The target is a polymerase nucleotidyl transferase domain-containing protein from Eubacteriales.

Target sequence: MRHSWKCVTNERFKNQQYIFPTQQADVLRLVQGAKNDHNVKRIIIFGSSVTAQCNPWSDIDVYFEEEKDLLHFSFAGIEAAVDFWTNFTVDEALLAEIEEKGVCVYER

Starting binder: NSDSSLSAVERVLRRARRRARRMPGLSRKERLRLFIQLLEQALQNGDFSEDEREVLEELIEEFKEKQ

Backbone model:
Amino acid sequence: MRHSWKCVTNERFKNQQYIFPTQQADVLRLVQGAKNDHNVKRIIIFGSSVTAQCNPWSDIDVYFEEEKDLLHFSFAGIEAAVDFWTNFTVDEALLAEIEEKGVCVYER
Amino acid sequence: NSDSSLSAVERVLRRARRRARRMPGLSRKERLRLFIQLLEQALQNGDFSEDEREVLEELIEEFKEKQ
Repeated sequence: MRHSWKCVTNERFKNQQYIFPTQQADVLRLVQGAKNDHNVKRIIIFGSSVTAQCNPWSDIDVYFEEEKDLLHFSFAGIEAAVDFWTNFTVDEALLAEIEEKGVCVYER
Repeated sequence: NSDSSLSAVERVLRRARRRARRMPGLSRKERLRLFIQLLEQALQNGDFSEDEREVLEELIEEFKEKQ
């Protein structure tokens, strides 16, 4: 059973309850960016940010699914370090893990 | 302020994370303790709605369970 937390931002996003609380504001910034970027089809958060083992200061592991391979991500206003992958950079084993254990927070 | 407004909780969490992350020379356990202490101090000294206070209190209890 996936652990869930209280939502701590005024604007909600998909599956926010499965994102560790200190990470939620930073993830919201990513989702807001995607709403204005038609090239981004999905955002999936994985790694510790979707587990009870997350520390308040952990990095954010994110998968961006893109239509075209365009690296136009801005992480301005995000305090946590972002470690990102795309459908053009991820290998098969990692993608399988992301699809199985990740939390989709945005889908166009 | 409204029942759905959580902006103070978000600000307190981010500030506590920033302050705890910056403190040198702490073990992981000590840093988590400092983070929790900063949240408790914010509750005691801050101006929160009842909804914000309840959310922050529940989060503090969950973080204490990680200790």

All structures and binding effects described here come from computation, and none has been measured.

## Variant 1

What happens if the starting binder takes Arg17 to Thr and Arg21 to Lys in helix 1, Leu32 to Ile in helix 2, and Glu62 to Gln in helix 3?

Result: Computed binding goes up, and this variant becomes the incumbent, the best design so far and the base for further replacements. Thr17 gives up arginine's salt bridges to target Asp26 and Glu79 but stays against Pro56 and Trp57. Lys21 and Ile32 also meet that tryptophan, while Gln62 hydrogen-bonds to the target backbone at Ser4 and Lys6. Its amide can donate hydrogen bonds where glutamate cannot, which may help, although the gain belongs to the whole set.

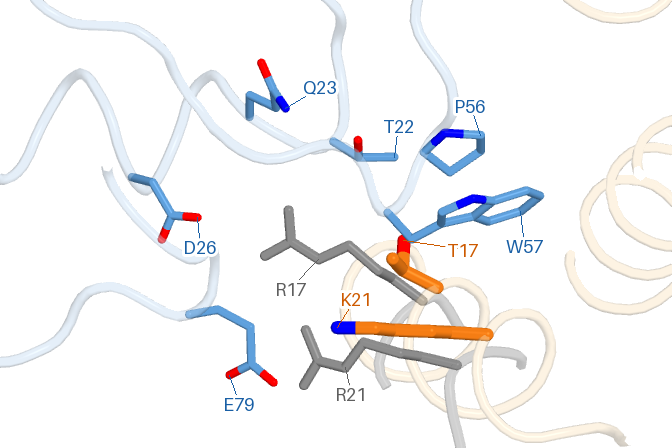
Arg17 to Thr and Arg21 to Lys, with old side chains gray, new ones orange, and target residues, including Asp26, Pro56, Trp57 and Glu79, blue. Throughout, dashed lines are the polar contacts of just the one model drawn; some don't hold up in repeat predictions, and the text doesn't count them.

## Variant 2

How does the incumbent respond to Ser2 to Lys, Glu10 to Ser, Ala20 to Ile and Phe63 to Tyr?

Result: Predicted affinity is far lower, so the incumbent stays. No reliable complex emerges, leaving only the old contacts as clues. Binder Ala20 lies against target Trp57, where isoleucine may be too bulky. Binder Phe63 nestles among target Trp5, Phe20 and Pro21, a nonpolar patch that may resist an added hydroxyl.

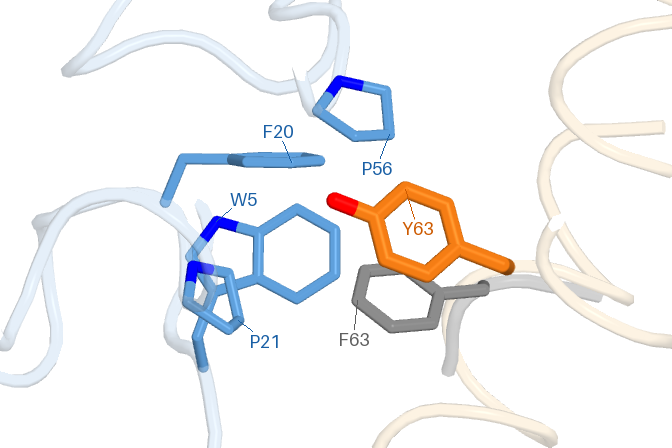
Phe63 to Tyr, overlaid on the incumbent's pose, with target Trp5, Phe20, Pro21 and Pro56.

## Variant 3

What follows from Leu6 to Val, Leu13 to Ala, Phe35 to Leu and Glu58 to Phe, spread over all three helices?

Result: The variant ranks far lower and cannot be placed on the target with confidence. In the incumbent, Leu6 and Leu13 cover target Val8, Phe35 rests on target Thr22 and Pro56, and Glu58 pairs with target Lys6. Shrinking several nonpolar side chains while removing a salt bridge plausibly takes away too much at once.

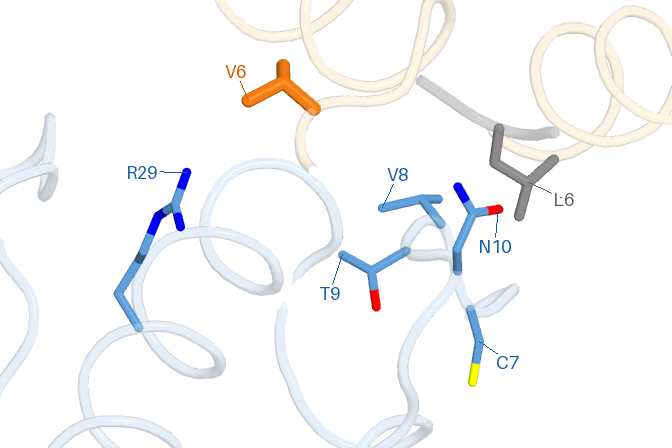
Leu6 to Val, superimposed on the incumbent's pose, beside target Val8, Thr9 and Asn10.

## Variant 4

Where do Arg28 to His, Arg31 to Tyr and Phe35 to Val in helix 2 lead, together with Leu59 to Gln in helix 3?

Result: Computed binding goes down sharply, and the bound arrangement is uncertain. The incumbent's Arg28 hydrogen-bonds to target Gln53 and Asn55, and its Arg31 lies along target Trp57. Its Leu59 touches target Lys6, Val8 and Pro21, largely hydrocarbon surroundings that probably suit a polar amide poorly.

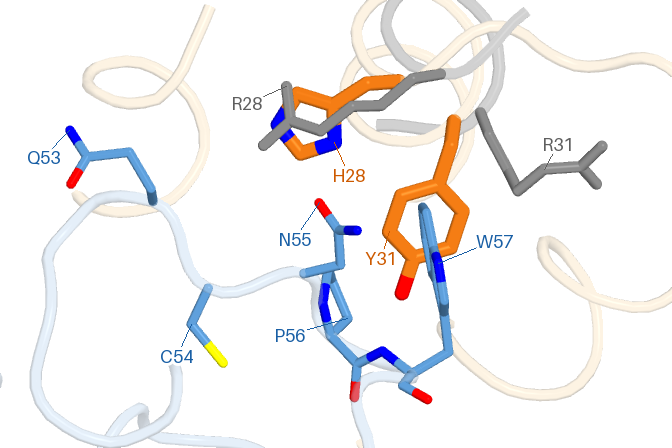
Arg28 to His and Arg31 to Tyr, laid over the incumbent's pose, near target Gln53, Asn55 and Trp57.

## Variant 5

What about Glu10 to Lys and Arg28 to Phe, combined with Leu59 to Gln and Phe63 to Tyr?

Result: This combination ranks far below the incumbent, with no trustworthy binding geometry. Binder Leu59 and Phe63 sit a helical turn apart and share target Pro21. Making both more polar may spoil that patch, but the other replacements could also be responsible.

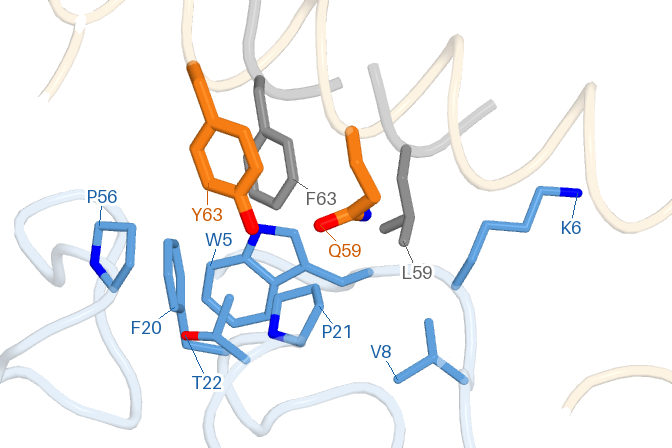
Phe63 to Tyr and Leu59 to Gln, with target Trp5, Val8, Phe20 and Pro21.

## Variant 6

How do Ser7 to Ala and Glu10 to Gln in helix 1 fare alongside Arg28 to Met?

Result: Predicted affinity is higher, and all three replacements carry forward. Gln10 leaves target Ala25 and hydrogen-bonds to the backbone of target Val8. Met28 trades arginine's hydrogen bonds for packing against target Asn55 and Trp57, and binder Phe35 now reaches that ring too. A flexible, nonpolar side chain seems suited to the tryptophan, though its contribution is not isolated. Ala7 makes no lasting contact.

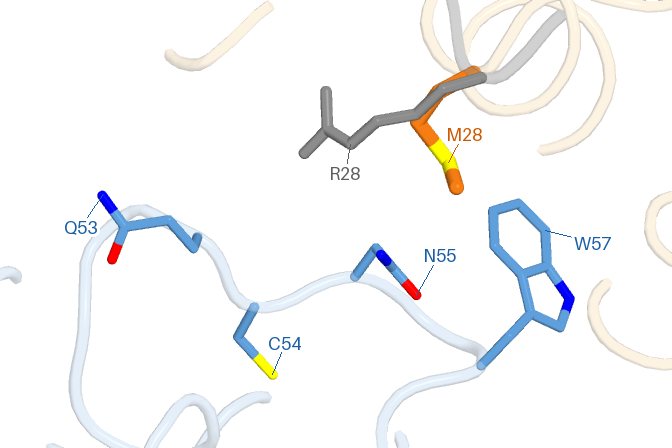
Arg28 to Met beside target Gln53, Cys54, Asn55 and Trp57.

## Variant 7

What should we expect from Leu6 to Ile, Ile32 to Met, Phe35 to Val and Glu58 to Ala?

Result: Computed binding is essentially unchanged, and the incumbent remains. Ile6 still covers target Val8 through Asn10, Met32 shifts to target Pro56, and Val35 retains only target Trp57. Ala58 touches target Lys6 without the salt bridge. In this combination, then, neither the binder's ring at 35 nor its charge at 58 appears essential.

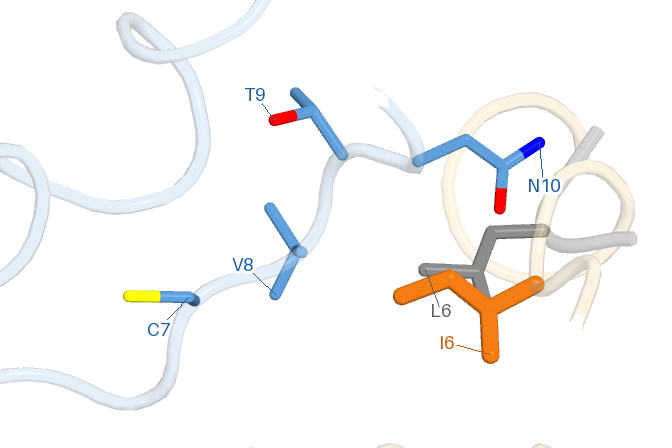
Leu6 to Ile along target Cys7, Val8, Thr9 and Asn10.

## Variant 8

What comes of Arg18 to Lys in helix 1 and Met23 to Val in the following loop?

Result: The pair ranks higher and is kept. Lys18 preserves the positive charge and the salt bridge to target Glu79, while binder position 23 has no persistent target contact before or after. The contacts do not explain the gain.

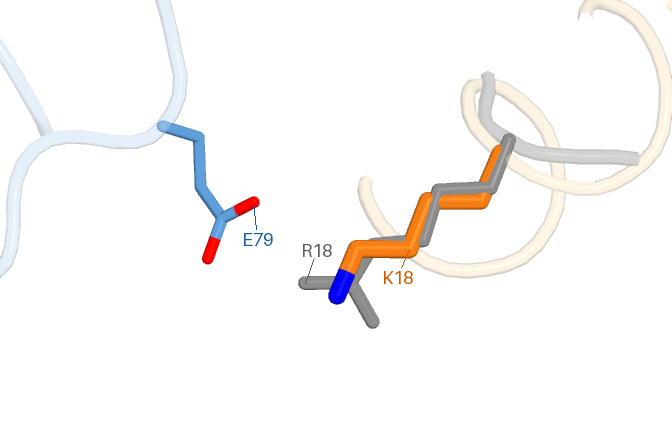
Arg18 to Lys with target Glu79.

## Variant 9

How does a variant with Ser4 to Tyr, Lys18 to Arg, Lys21 to Ala and Val55 to Thr compare?

Result: It ranks about level and is not adopted. Tyr4, like serine, only grazes target Asn10, Arg18 still pairs with target Glu79, and Ala21 largely withdraws from target Trp57. Thr55, close to valine in shape, maintains the packing against target Lys6.

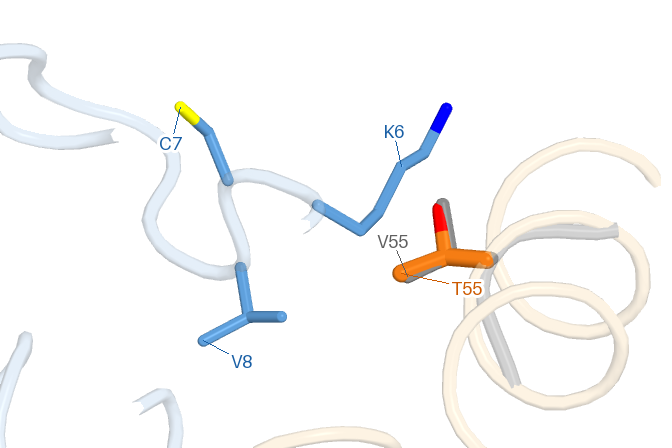
Val55 to Thr near target Lys6, Cys7 and Val8.

## Variant 10

And if the replacements are Lys21 to Arg, Phe35 to Leu and Val55 to Tyr, one in each helix?

Result: Predicted affinity is much lower, and no dependable pose is found. The incumbent's Lys21 and Phe35 both meet target Trp57, and its Val55 sits against target Lys6. Since a smaller residue at 35 is tolerated in variant 7, crowding by Tyr55 is a reasonable but unproven suspect.

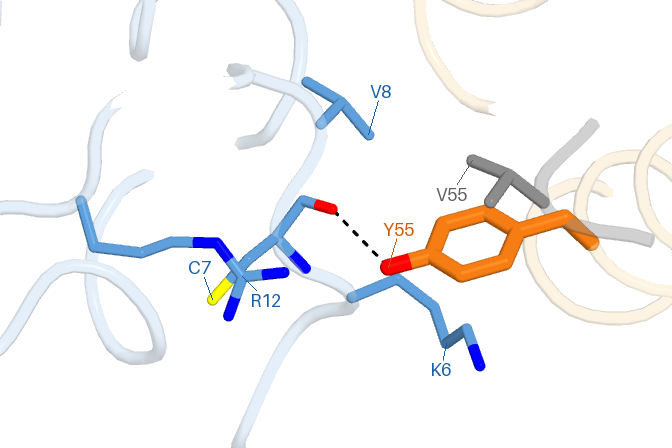
Val55 to Tyr with target Lys6, Cys7, Val8 and Arg12.

## Variant 11

What is the effect of Ser4 to Thr, Arg31 to Val, Ile32 to Met and Phe63 to Ala?

Result: Computed binding goes down steeply. Ala63 keeps target Trp5 but loses Phe20 and Pro21, and Met32 moves from target Trp57 to Trp5 and Phe20. Val31 still meets target Trp57, yet binder Leu6 and Thr17 lose their backbone hydrogen bonds to the target. Removing the phenyl ring may leave a gap around which the interface rearranges.

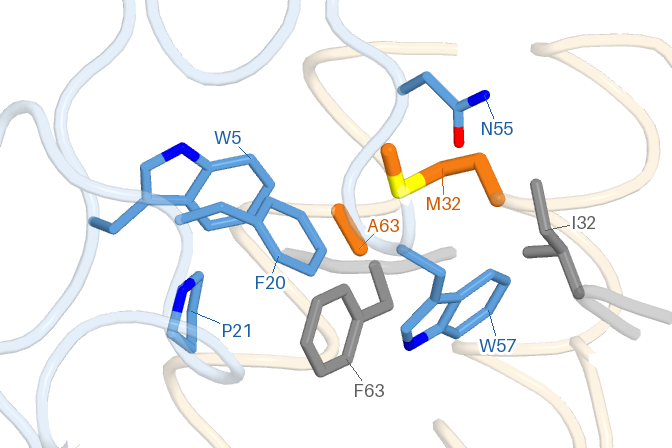
Phe63 to Ala and Ile32 to Met, with target Trp5, Phe20, Pro21 and Trp57.

## Variant 12

Where does the design land with Val9 to Ala, Gln10 to Ser, Arg31 to Gln and Phe63 to Tyr?

Result: It ranks far lower, with its position on the target unresolved. Serine may be too short to reproduce Gln10's hydrogen bond to target Val8, and Gln31 offers target Trp57 less surface than arginine. Tyr63 again accompanies a large drop, though always alongside other replacements.

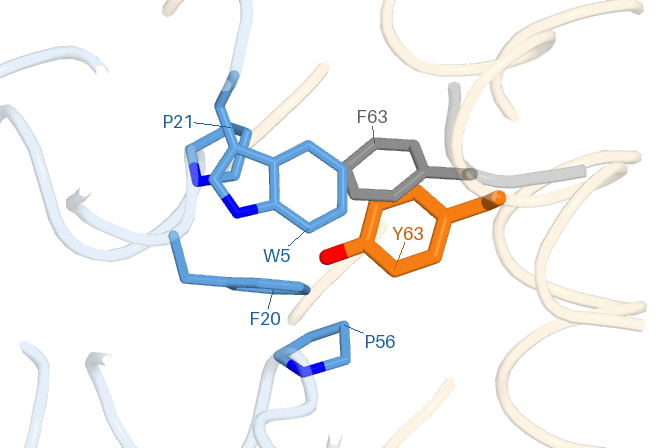
Phe63 to Tyr, placed on the incumbent's pose, among target Trp5, Phe20, Pro21 and Pro56.

## Variant 13

What do Lys21 to Arg, Met28 to Glu and Val55 to Ala do together?

Result: Predicted affinity is substantially lower. Arg21 and Ala55 keep their partners, and Glu28 even gains hydrogen bonds to target Asn55 and Trp57. However, binder Ala20 and Phe35 come away from that tryptophan, and binder Thr17 loses its backbone bond to it. A negative charge here may unsettle the surrounding packing.

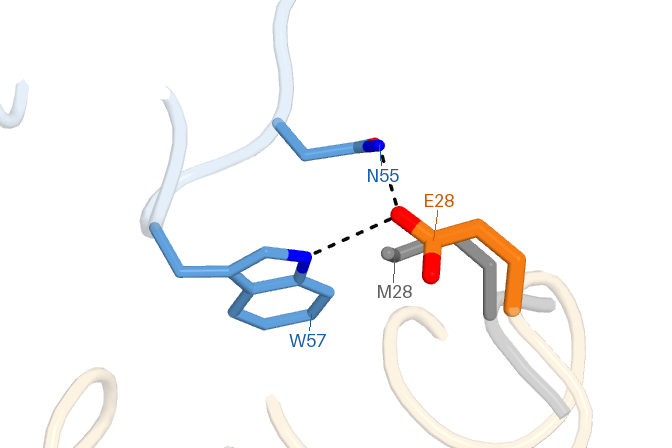
Met28 to Glu next to target Asn55 and Trp57.

## Variant 14

How about Asp3 to Glu and Ser4 to Asp in the opening loop, with Asp51 to Phe and Lys66 to Ala in helix 3?

Result: Computed binding goes up, making this the new incumbent. Glu3 lacks the earlier backbone hydrogen bond to target Asn10, which Asp4 merely brushes, and Phe51 has no stable target partner. Where Lys66 rests on target His3 and Trp5, Ala66 hardly reaches the tryptophan. These thinner contacts leave the improvement unexplained.

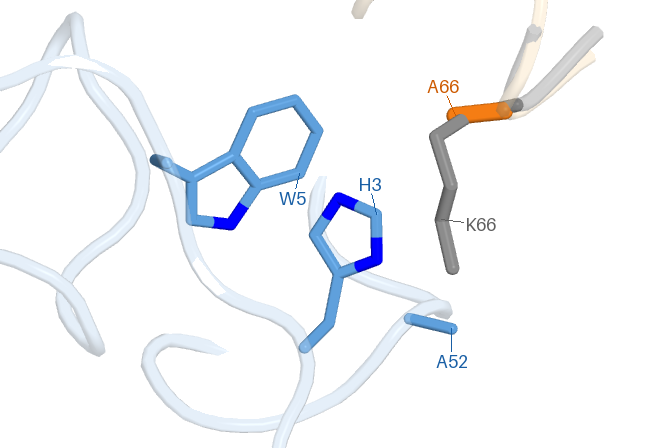
Lys66 to Ala with target His3, Trp5 and Ala52.

## Variant 15

What happens with Lys29 to Arg and Gln41 to Asp in helix 2, plus Glu65 to Ala in helix 3?

Result: Predicted affinity holds roughly steady, and the incumbent stands. None of these positions engages the target consistently with either side chain, which probably explains the indifference.

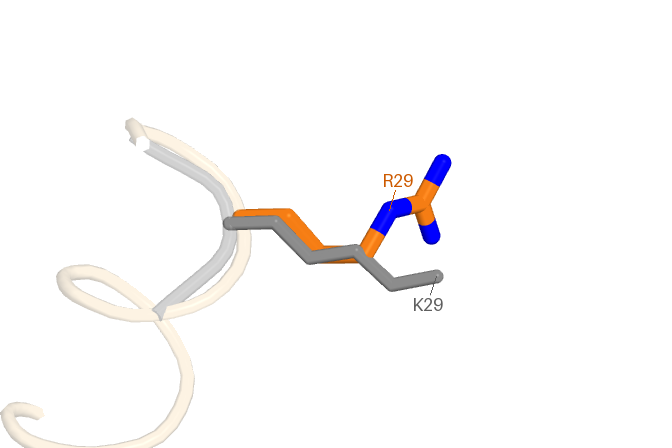
Lys29 to Arg, with no target residue near enough to be drawn.

## Variant 16

How does the incumbent take Ala7 to Asn, Leu59 to Thr and Gln62 to Leu?

Result: The variant ranks much lower. Asn7 gains a hydrogen bond to target Asn10, and Leu62 packs against target Trp5, Phe20 and Pro21, but glutamine's bonds to the target backbone disappear. Thr59 loses target Pro21 and scarcely reaches Val8, while binder Val55 leaves target Lys6. The new contacts apparently cannot offset these losses.

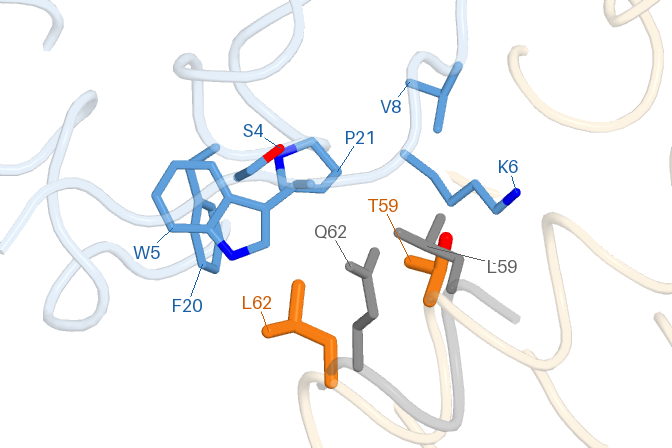
Gln62 to Leu and Leu59 to Thr, with target Ser4, Trp5, Lys6, Val8, Phe20 and Pro21.

## What the predictions favor

The best design is variant 14, which inherits the replacements of variants 1, 6 and 8. It ranks far higher than the start, and its interface is predicted with confidence.

Final binder: NSEDSLAAVQRVLRRATKRAKRVPGLSMKERIRLFIQLLEQALQNGDFSEFEREVLEELIEQFKEAQ

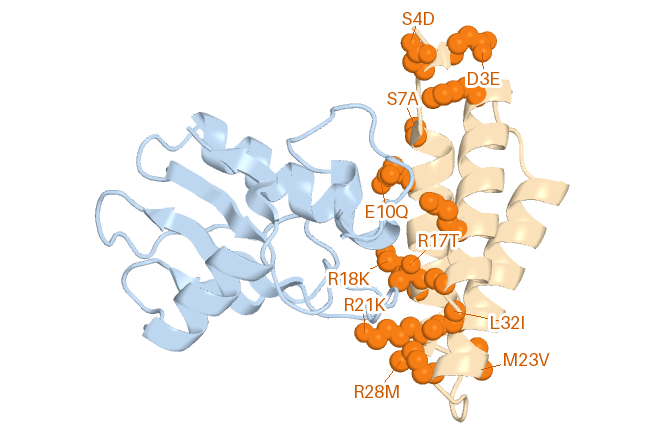
The whole final complex, with the target pale blue, the binder pale orange, and side chains that differ from the start as orange spheres.

Because replacements always come in groups, preferences at single positions are inferences. In binder helix 3, the predictions favor a nonpolar ring, Phe63, against target Trp5, Phe20 and Pro21, and an aliphatic Leu59 against target Val8 and Pro21. Beside them, Gln62 offers an amide to the target backbone, and a compact valine or threonine at 55 fits target Lys6.

They also favor enclosing target Trp57 with the binder's small Thr17 and Ala20, long Lys21 and Arg31, and nonpolar Met28, Ile32 and Phe35, with some latitude at 21, 32 and 35. In helix 1, Leu6 and Leu13 cover target Val8 while Gln10 bonds to its backbone. Positive side chains meet the target's acids: Lys18 pairs with Glu79, and Arg14, never varied, with Asp26 and Glu79.

The predictions disfavor combinations that give the binder a polar residue at 59, tyrosine or alanine at 63, leucine at 62, a ring or negative charge at 28, a marked size change at 55, or a substitute for Arg31. Preserving the fit around the target's aromatic residues appears to matter more than adding contacts.